Tuning an antibody Fv against a Mycoplasma antibiotic biosynthesis monooxygenase

The target, from Mycoplasma anserisalpingitidis: MELTFIIHYTGKNGDALKFAKEMTESGIVGRIRSKEGNLQYQYYESYDDKETIILIDRWKNQEALDLHHDSTELEEILKLRKKYNLSLKADKYIPDNQTITTKDQKFINV

The starting Fv, heavy and light variable domains: VH: QVQLKQSGPGLVQPSQSLSITCTVSGFSLSDNLIHWVRQSPGKGLEWLGVILSIGSKPYNTPFTSRLSINKDNSKSQVFFKMNSLQSNDTAIYYCARSEAGAGREIDYWGQGTLVTVSA VL: DILLTQSPVILSVSPGERVSFSCRASQSVYNFLHWYQQRTNGSPRLLIKYASQRVDGIPSRFSGSGSGTDFTLSINSVESEDIADYYCQQEYPSPYTFGAGTKLELK

Predicted structure:
Amino acid sequence: MELTFIIHYTGKNGDALKFAKEMTESGIVGRIRSKEGNLQYQYYESYDDKETIILIDRWKNQEALDLHHDSTELEEILKLRKKYNLSLKADKYIPDNQTITTKDQKFINV
Amino acid sequence: QVQLKQSGPGLVQPSQSLSITCTVSGFSLSDNLIHWVRQSPGKGLEWLGVILSIGSKPYNTPFTSRLSINKDNSKSQVFFKMNSLQSNDTAIYYCARSEAGAGREIDYWGQGTLVTVSA
Amino acid sequence: DILLTQSPVILSVSPGERVSFSCRASQSVYNFLHWYQQRTNGSPRLLIKYASQRVDGIPSRFSGSGSGTDFTLSINSVESEDIADYYCQQEYPSPYTFGAGTKLELK
């Protein structure tokens, strides 16, 4: 079963953005995206809170995520998270798998 | 047009310091990484380190005690300093760019600076 | 540190011939491997990124393949401007390392 996490990283003095840049520029993001079973690993800036960076983190199943959690990349993530003194809020989602309703489809198609 | 232009002395006395300035144009140092690589007949191409867009500076381990990379974003300049040079440090030294995105390929290189460490 | 072994040391060919350059890594580097061209008195020039992705502006006669430990750069019809040294480089694990190169020369 596919898993999606929406993770809010919040720091001070632009530290969440610096964290996302260092994650990317150190090659960690590229390596995560290349792992078997990673479907998405993507940072977004929060329009309403300049101190918050949002990560969308999608995996094809729990096994793929568990292998990632045992990897050197996780150790590097935790080290950078500590370096930038970030707080974190994570929400886990699974796919609905239901067909988009005719009402919603009209909204999307316009 | 992306360009990296290097300056600095070519002849260095043993045990002295090497300083090279890499002046960039066509891109911002706030959105790009600058690597340093040297090329010698004995060891070929060697990666020395990189300065990230945010200023972090991962160095190749054998060089950590004598290498210093700094930059000035407003001047579009990256400064390479290496201390305690010996004859086996004779090489062509390059600065080179990677974009700040997730790809880590090194896409543009400076012209190189030949550094000769006299005996 | 990852050792990249390039073979052969020298390739001697006639114009129009197909050539292949070999790069072998001492352990898996996945697809984190890049190829560079260096002409005499020039700086390295990126040709292929991530094993097989040709960089914009590189002629279509250049191609790359492989993953893990065995990688190949190919020129399907050598031109005189291709006379150069060719290097492979890996980006993971740290530090970045380069092969010793293969020299392409004309017969």

The site was a mostly helical, highly charged surface, with target Glu22 and Glu25 lying between Lys21 and Arg31. In the starting model, heavy Leu33, Leu52 and Ala100 packed against Glu25, while heavy Ser53 and Arg104 hydrogen bonded to it. Heavy Leu52, Ile54 and Ser56 met Glu22. Light Phe32 and Tyr92 lay against Arg31, with Phe32 also reaching Ser34.

All structures and outcomes here are computational predictions, untested by experiment. Numbering runs sequentially along each chain, and each variant was built on and compared with the best design so far, called the reference.

The first variant combined heavy I54K, heavy A102P and light F32Q, and its affinity was predicted to fall sharply. Heavy Ile54 had packed on target Lys21 and Glu22, light Phe32 on Arg31 and Ser34, while heavy Ala102 only grazed the surface. Replacing two hydrophobic contacts with polar groups may have been costly, but the variant could not be placed reliably enough to tell.

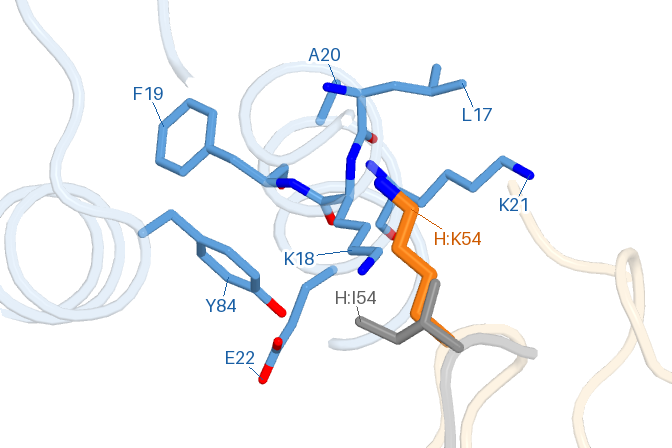
Heavy I54K overlaid on the earlier pose near target Lys21 and Glu22, with the old side chain gray, the new one orange and the target blue. The close-ups each come from a single predicted structure, whose polar contacts are dashed; only those that persist from model to model count as bonds in the text.

Modeling suggested that, with heavy L33K and L52R, the binder lost much of its affinity. Positive charges beside target Glu22 and Glu25 look attractive on paper, yet no convincing complex emerged. The leucines had packed against these glutamates, and their compact shape may have mattered more than charge pairing.

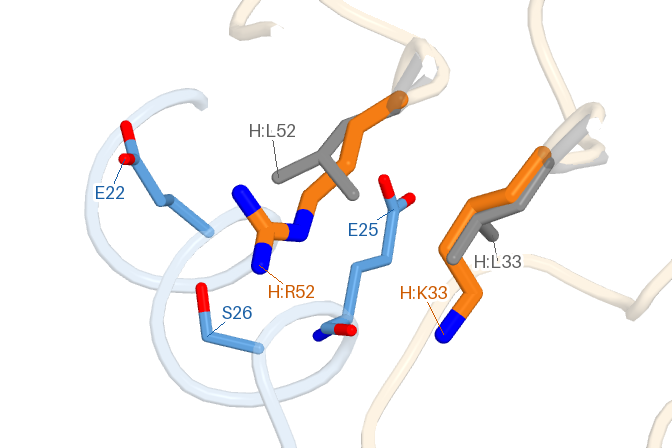
Heavy L52R and L33K overlaid on the earlier pose, with target Glu22, Glu25 and Ser26.

Predicted affinity for the variant with heavy S53T and light F32L went down. Threonine kept the serine's hydrogen bonds to target Glu25 and added packing. Leucine still met Arg31 but lost the ring's contact with Ser34. New contacts from heavy Ile54 to Lys18 and light Tyr30 to Ser34 apparently did not compensate.

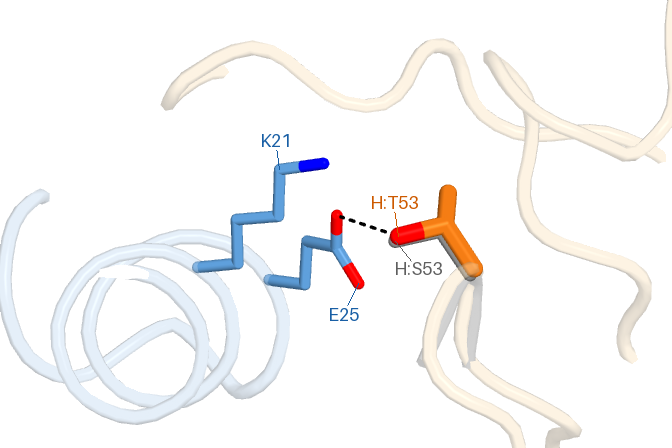
Heavy S53T with target Lys21 and Glu25.

With heavy L33I, S56T and A102N, the modeled grip was far looser. Heavy Leu33 had rested on target Glu25, and Ser56 had hydrogen bonded to Glu22. Branching near the backbone could have disturbed either, as could a larger residue at 102, but without a dependable complex the cause stayed open.

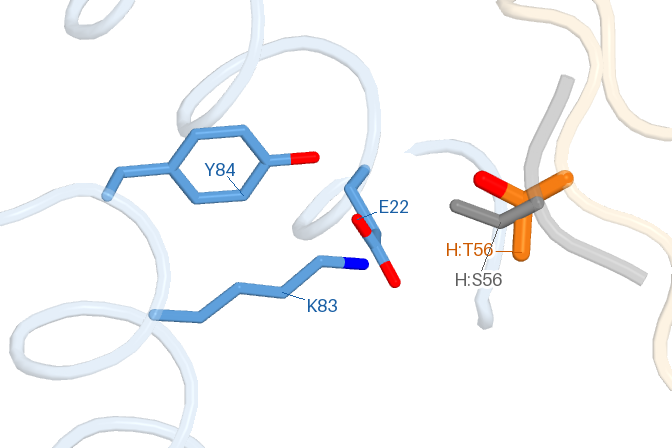
Heavy S56T with target Glu22, Lys83 and Tyr84.

With heavy A102G and light Y92D, computed affinity fell steeply, and the binding geometry was again uncertain. Aspartate might have paired with target Arg31, but it removed the ring that had packed there. Glycine may also have loosened heavy CDR3.

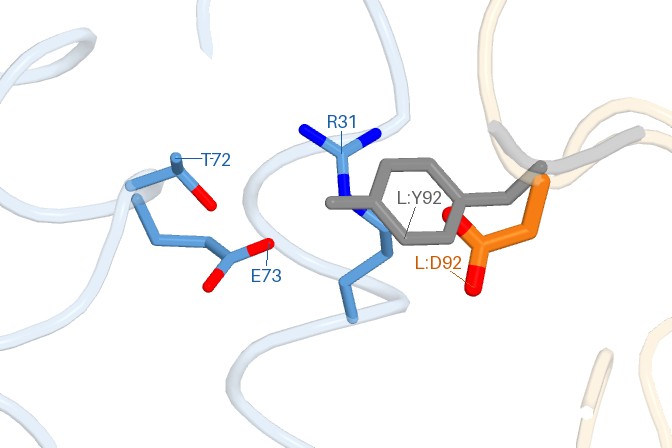
Light Y92D overlaid on the earlier pose, with target Arg31, Thr72 and Glu73.

Given heavy P58Y, light Y30S and light Y92F, the binder was expected to gain affinity. Heavy Pro58 had made no lasting contact, whereas tyrosine hydrogen bonded to target Glu22 and packed on Glu22 and Ser26. Light Phe92 stayed on Arg31, and light Ser30 brushed Ser34. Heavy Ile54 also reached Lys18, and light Phe32 met Gly30. Tyr58 offered the most obvious explanation, though it was not tested alone. This became the reference, with all three changes carried forward.

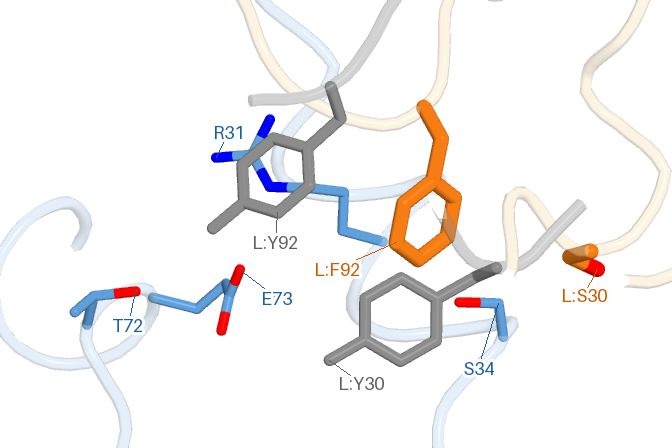
Light Y92F and Y30S with target Arg31, Ser34 and Glu73.

Modeling suggested that heavy Y58F, light S30D and light F92Y together cost a great deal of affinity. Without its hydroxyl, the heavy 58 ring lost the hydrogen bond to target Glu22 and most of its packing. Light Asp30 drifted off Ser34, while light Tyr92 still lay on Arg31. Heavy Arg104 gained a bond to the Ser26 backbone. The result fitted a role for the Tyr58 hydroxyl without isolating it.

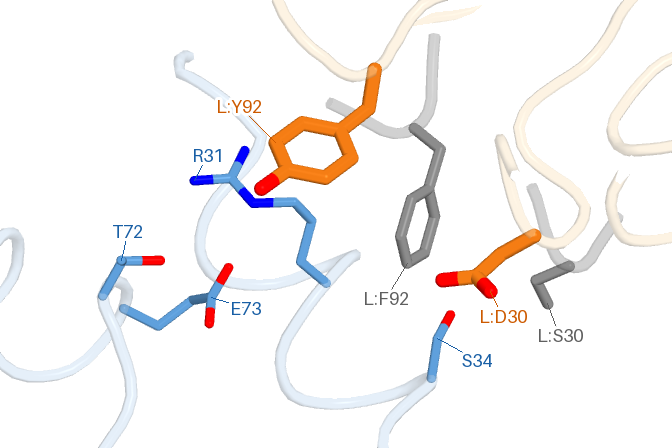
Light F92Y and S30D with target Arg31, Ser34 and Glu73.

Predicted affinity for the heavy L33Y and S53R variant dropped sharply, and no trustworthy arrangement was found. Both original residues sat against target Glu25, with Ser53 bonding through backbone and side chain. The much larger replacements probably crowded that glutamate.

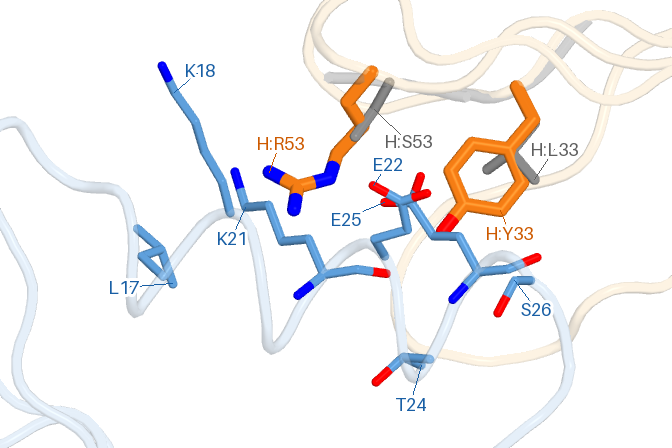
Heavy S53R and L33Y overlaid on the earlier pose, with target Lys21, Glu22 and Glu25.

With heavy L52F and light F92L, the predicted hold on the target was much weaker. Heavy Phe52 kept the leucine's packing on target Glu22 and Glu25 and added Ser26, and light Leu92 still touched Arg31. The contacts did not explain the loss, although a flat ring may suit the arginine better than leucine does.

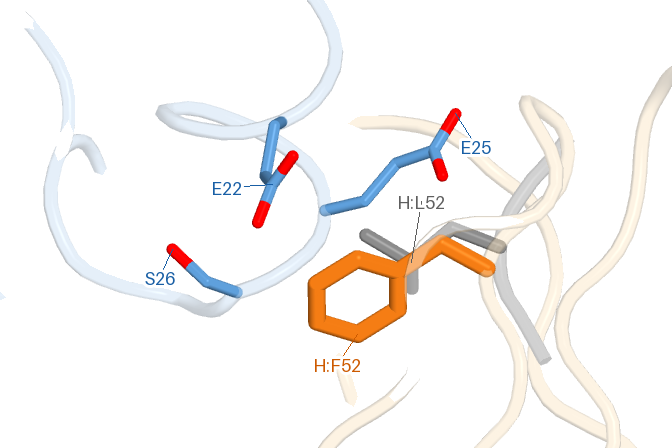
Heavy L52F with target Glu22, Glu25 and Ser26.

With light S94Q alone, computed affinity rose. Serine had no persistent contact, and the longer glutamine just reached target Ser26. So faint a touch hardly accounts for the gain, and an effect on the shape of light CDR3 is possible. Gln94 was kept in the new reference.

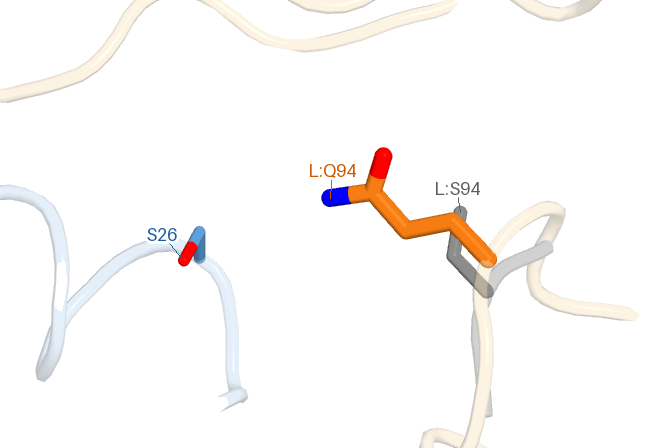
Light S94Q with target Ser26.

Carrying heavy I54V, the binder was expected to hold its affinity about steady. The shorter valine remained on target Lys18 and Lys21 but gave up Glu22, suggesting that this contact was dispensable. The reference kept isoleucine.

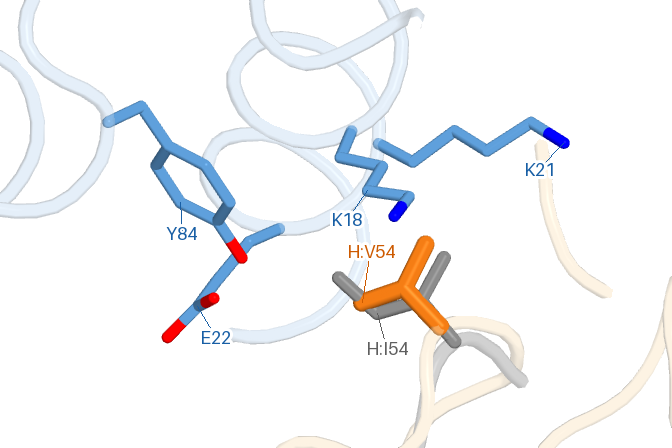
Heavy I54V with target Lys18, Lys21 and Glu22.

Modeling suggested that, with heavy S53T by itself, the binder retained its affinity. The hydrogen bonds to target Glu25 survived and the methyl group added packing, while heavy Ile54 slipped off Glu22. Serine stayed. This pointed to light F32L as the likelier cause of the earlier paired loss, though the background had since changed.

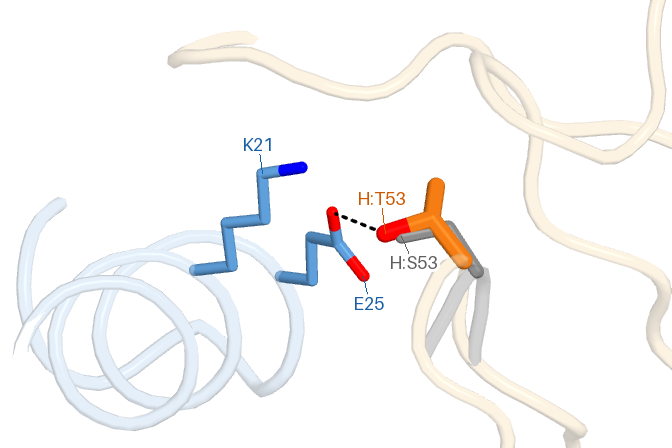
Heavy S53T with target Lys21 and Glu25.

Predicted affinity for the heavy A102P variant stayed about the same. Alanine had no consistent contact in this reference, and proline only skimmed target Thr24 and Arg33. It was not adopted, but its tolerance here shifted suspicion in the first variant toward heavy I54K or light F32Q.

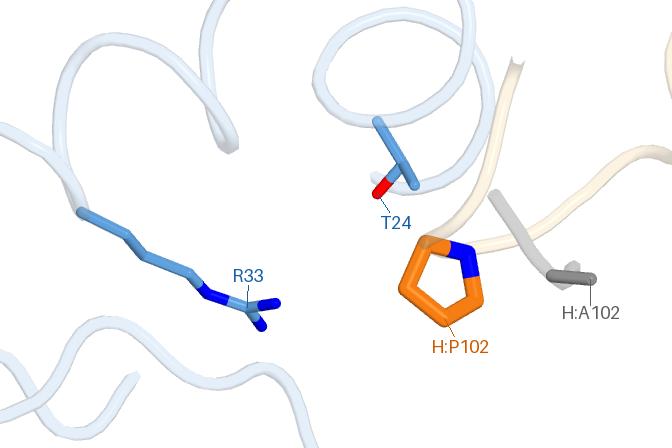
Heavy A102P with target Thr24 and Arg33, the old binder overlaid on the new pose.

With heavy I54V and light N31K, the modeled grip was neither appreciably tighter nor looser. Valine again packed on target Lys18 and Lys21 without Glu22. Neither asparagine nor lysine at light 31 engaged the target, so the added charge seemed to have no partner. Neither change was kept.

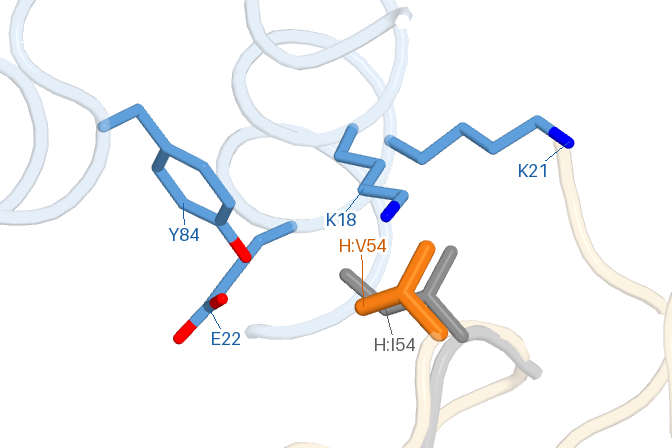
Heavy I54V with target Lys18, Lys21 and Glu22.

With heavy L33V and S53T, computed affinity stayed roughly where it was, and so did the reference. Valine packed on target Glu25 as leucine had, threonine preserved the hydrogen bonds, and heavy Ile54 again lost Glu22. Branching at heavy 33 was therefore tolerable, and unlikely by itself to explain the earlier result with L33I.

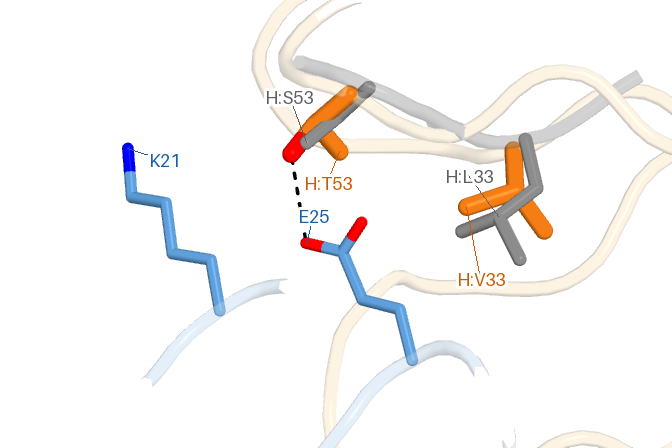
Heavy S53T and L33V with target Lys21 and Glu25.

Given heavy R104M and light P93Y, the binder was predicted to gain affinity. By this stage heavy Arg104 only grazed the target, whereas methionine packed on Thr24 and Glu25. Light Pro93 had scarcely reached Arg31, whereas tyrosine lay against it, and light Ser30 gained a hydrogen bond to Ser34. Both changes turned marginal contacts into packing, so either may have helped. Both entered the reference.

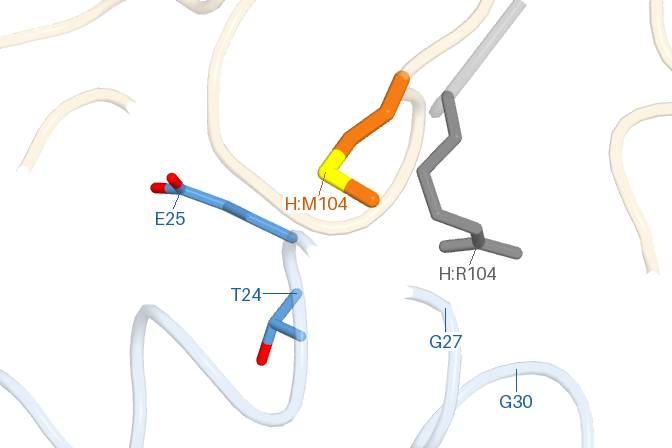
Heavy R104M with target Thr24, Glu25, Gly27 and Gly30.

Modeling suggested that, with heavy S56F, light S30K and light Y93N, the binder lost affinity. Heavy Phe56 replaced hydrogen bonds to target Glu22 and Lys83 with packing, and light Asn93 traded packing on Arg31 for a hydrogen bond. Light Lys30 engaged Ser34 more fully, and light Phe32 also reached it, but light Phe92 left it and heavy Tyr58 stopped packing on Glu22. Losing the serine hydroxyl or the tyrosine ring may have outweighed the gains.

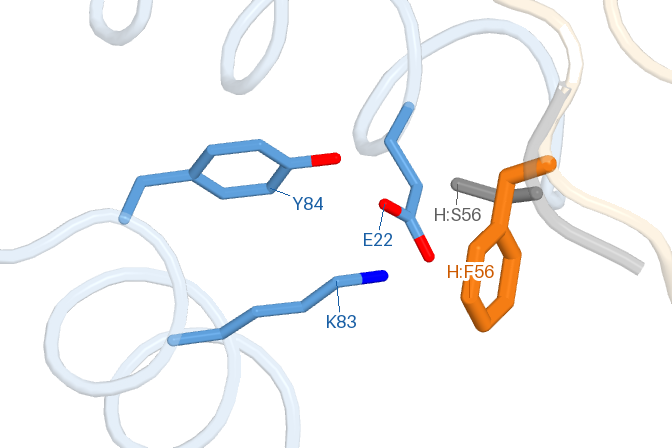
Heavy S56F with target Glu22, Lys83 and Tyr84.

The best design thus carried heavy P58Y and R104M with light Y30S, Y92F, P93Y and S94Q. It was predicted to bind far better than the start, with a confidently modeled interface.

Its sequence: VH: QVQLKQSGPGLVQPSQSLSITCTVSGFSLSDNLIHWVRQSPGKGLEWLGVILSIGSKYYNTPFTSRLSINKDNSKSQVFFKMNSLQSNDTAIYYCARSEAGAGMEIDYWGQGTLVTVSA VL: DILLTQSPVILSVSPGERVSFSCRASQSVSNFLHWYQQRTNGSPRLLIKYASQRVDGIPSRFSGSGSGTDFTLSINSVESEDIADYYCQQEFYQPYTFGAGTKLELK

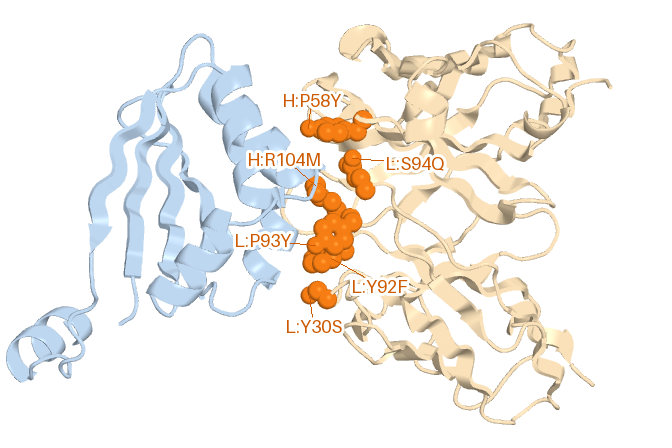
The final complex, with the target pale blue, the binder pale orange and the changed side chains as orange spheres.

The predictions favored meeting this charged surface with close packing and well-placed hydroxyls. Around target Glu25, that meant a compact aliphatic residue at heavy 33, leucine at heavy 52 and serine or threonine at heavy 53, alongside heavy Ala100 and Met104. Target Glu22 was best served by the hydroxyls of heavy Ser56 and Tyr58, while isoleucine or valine at heavy 54 covered Lys18 and Lys21. On the light chain, the models favored rings at 92 and 93 against target Arg31, Phe32 beside Gly30 and Ser30 bonding to Ser34. Light Gln94 was the only gain traced to a single change.

The models argued against bulky or positively charged residues at heavy 33, 52 and 53, removing the hydroxyls facing Glu22, and giving up the light chain rings at 32, 92 and 93. Most of these warnings came from combined changes, so they are firmer as a pattern than at any one position. In particular, no variant that offered an opposite charge in place of packing on Glu25 or Arg31 improved predicted affinity.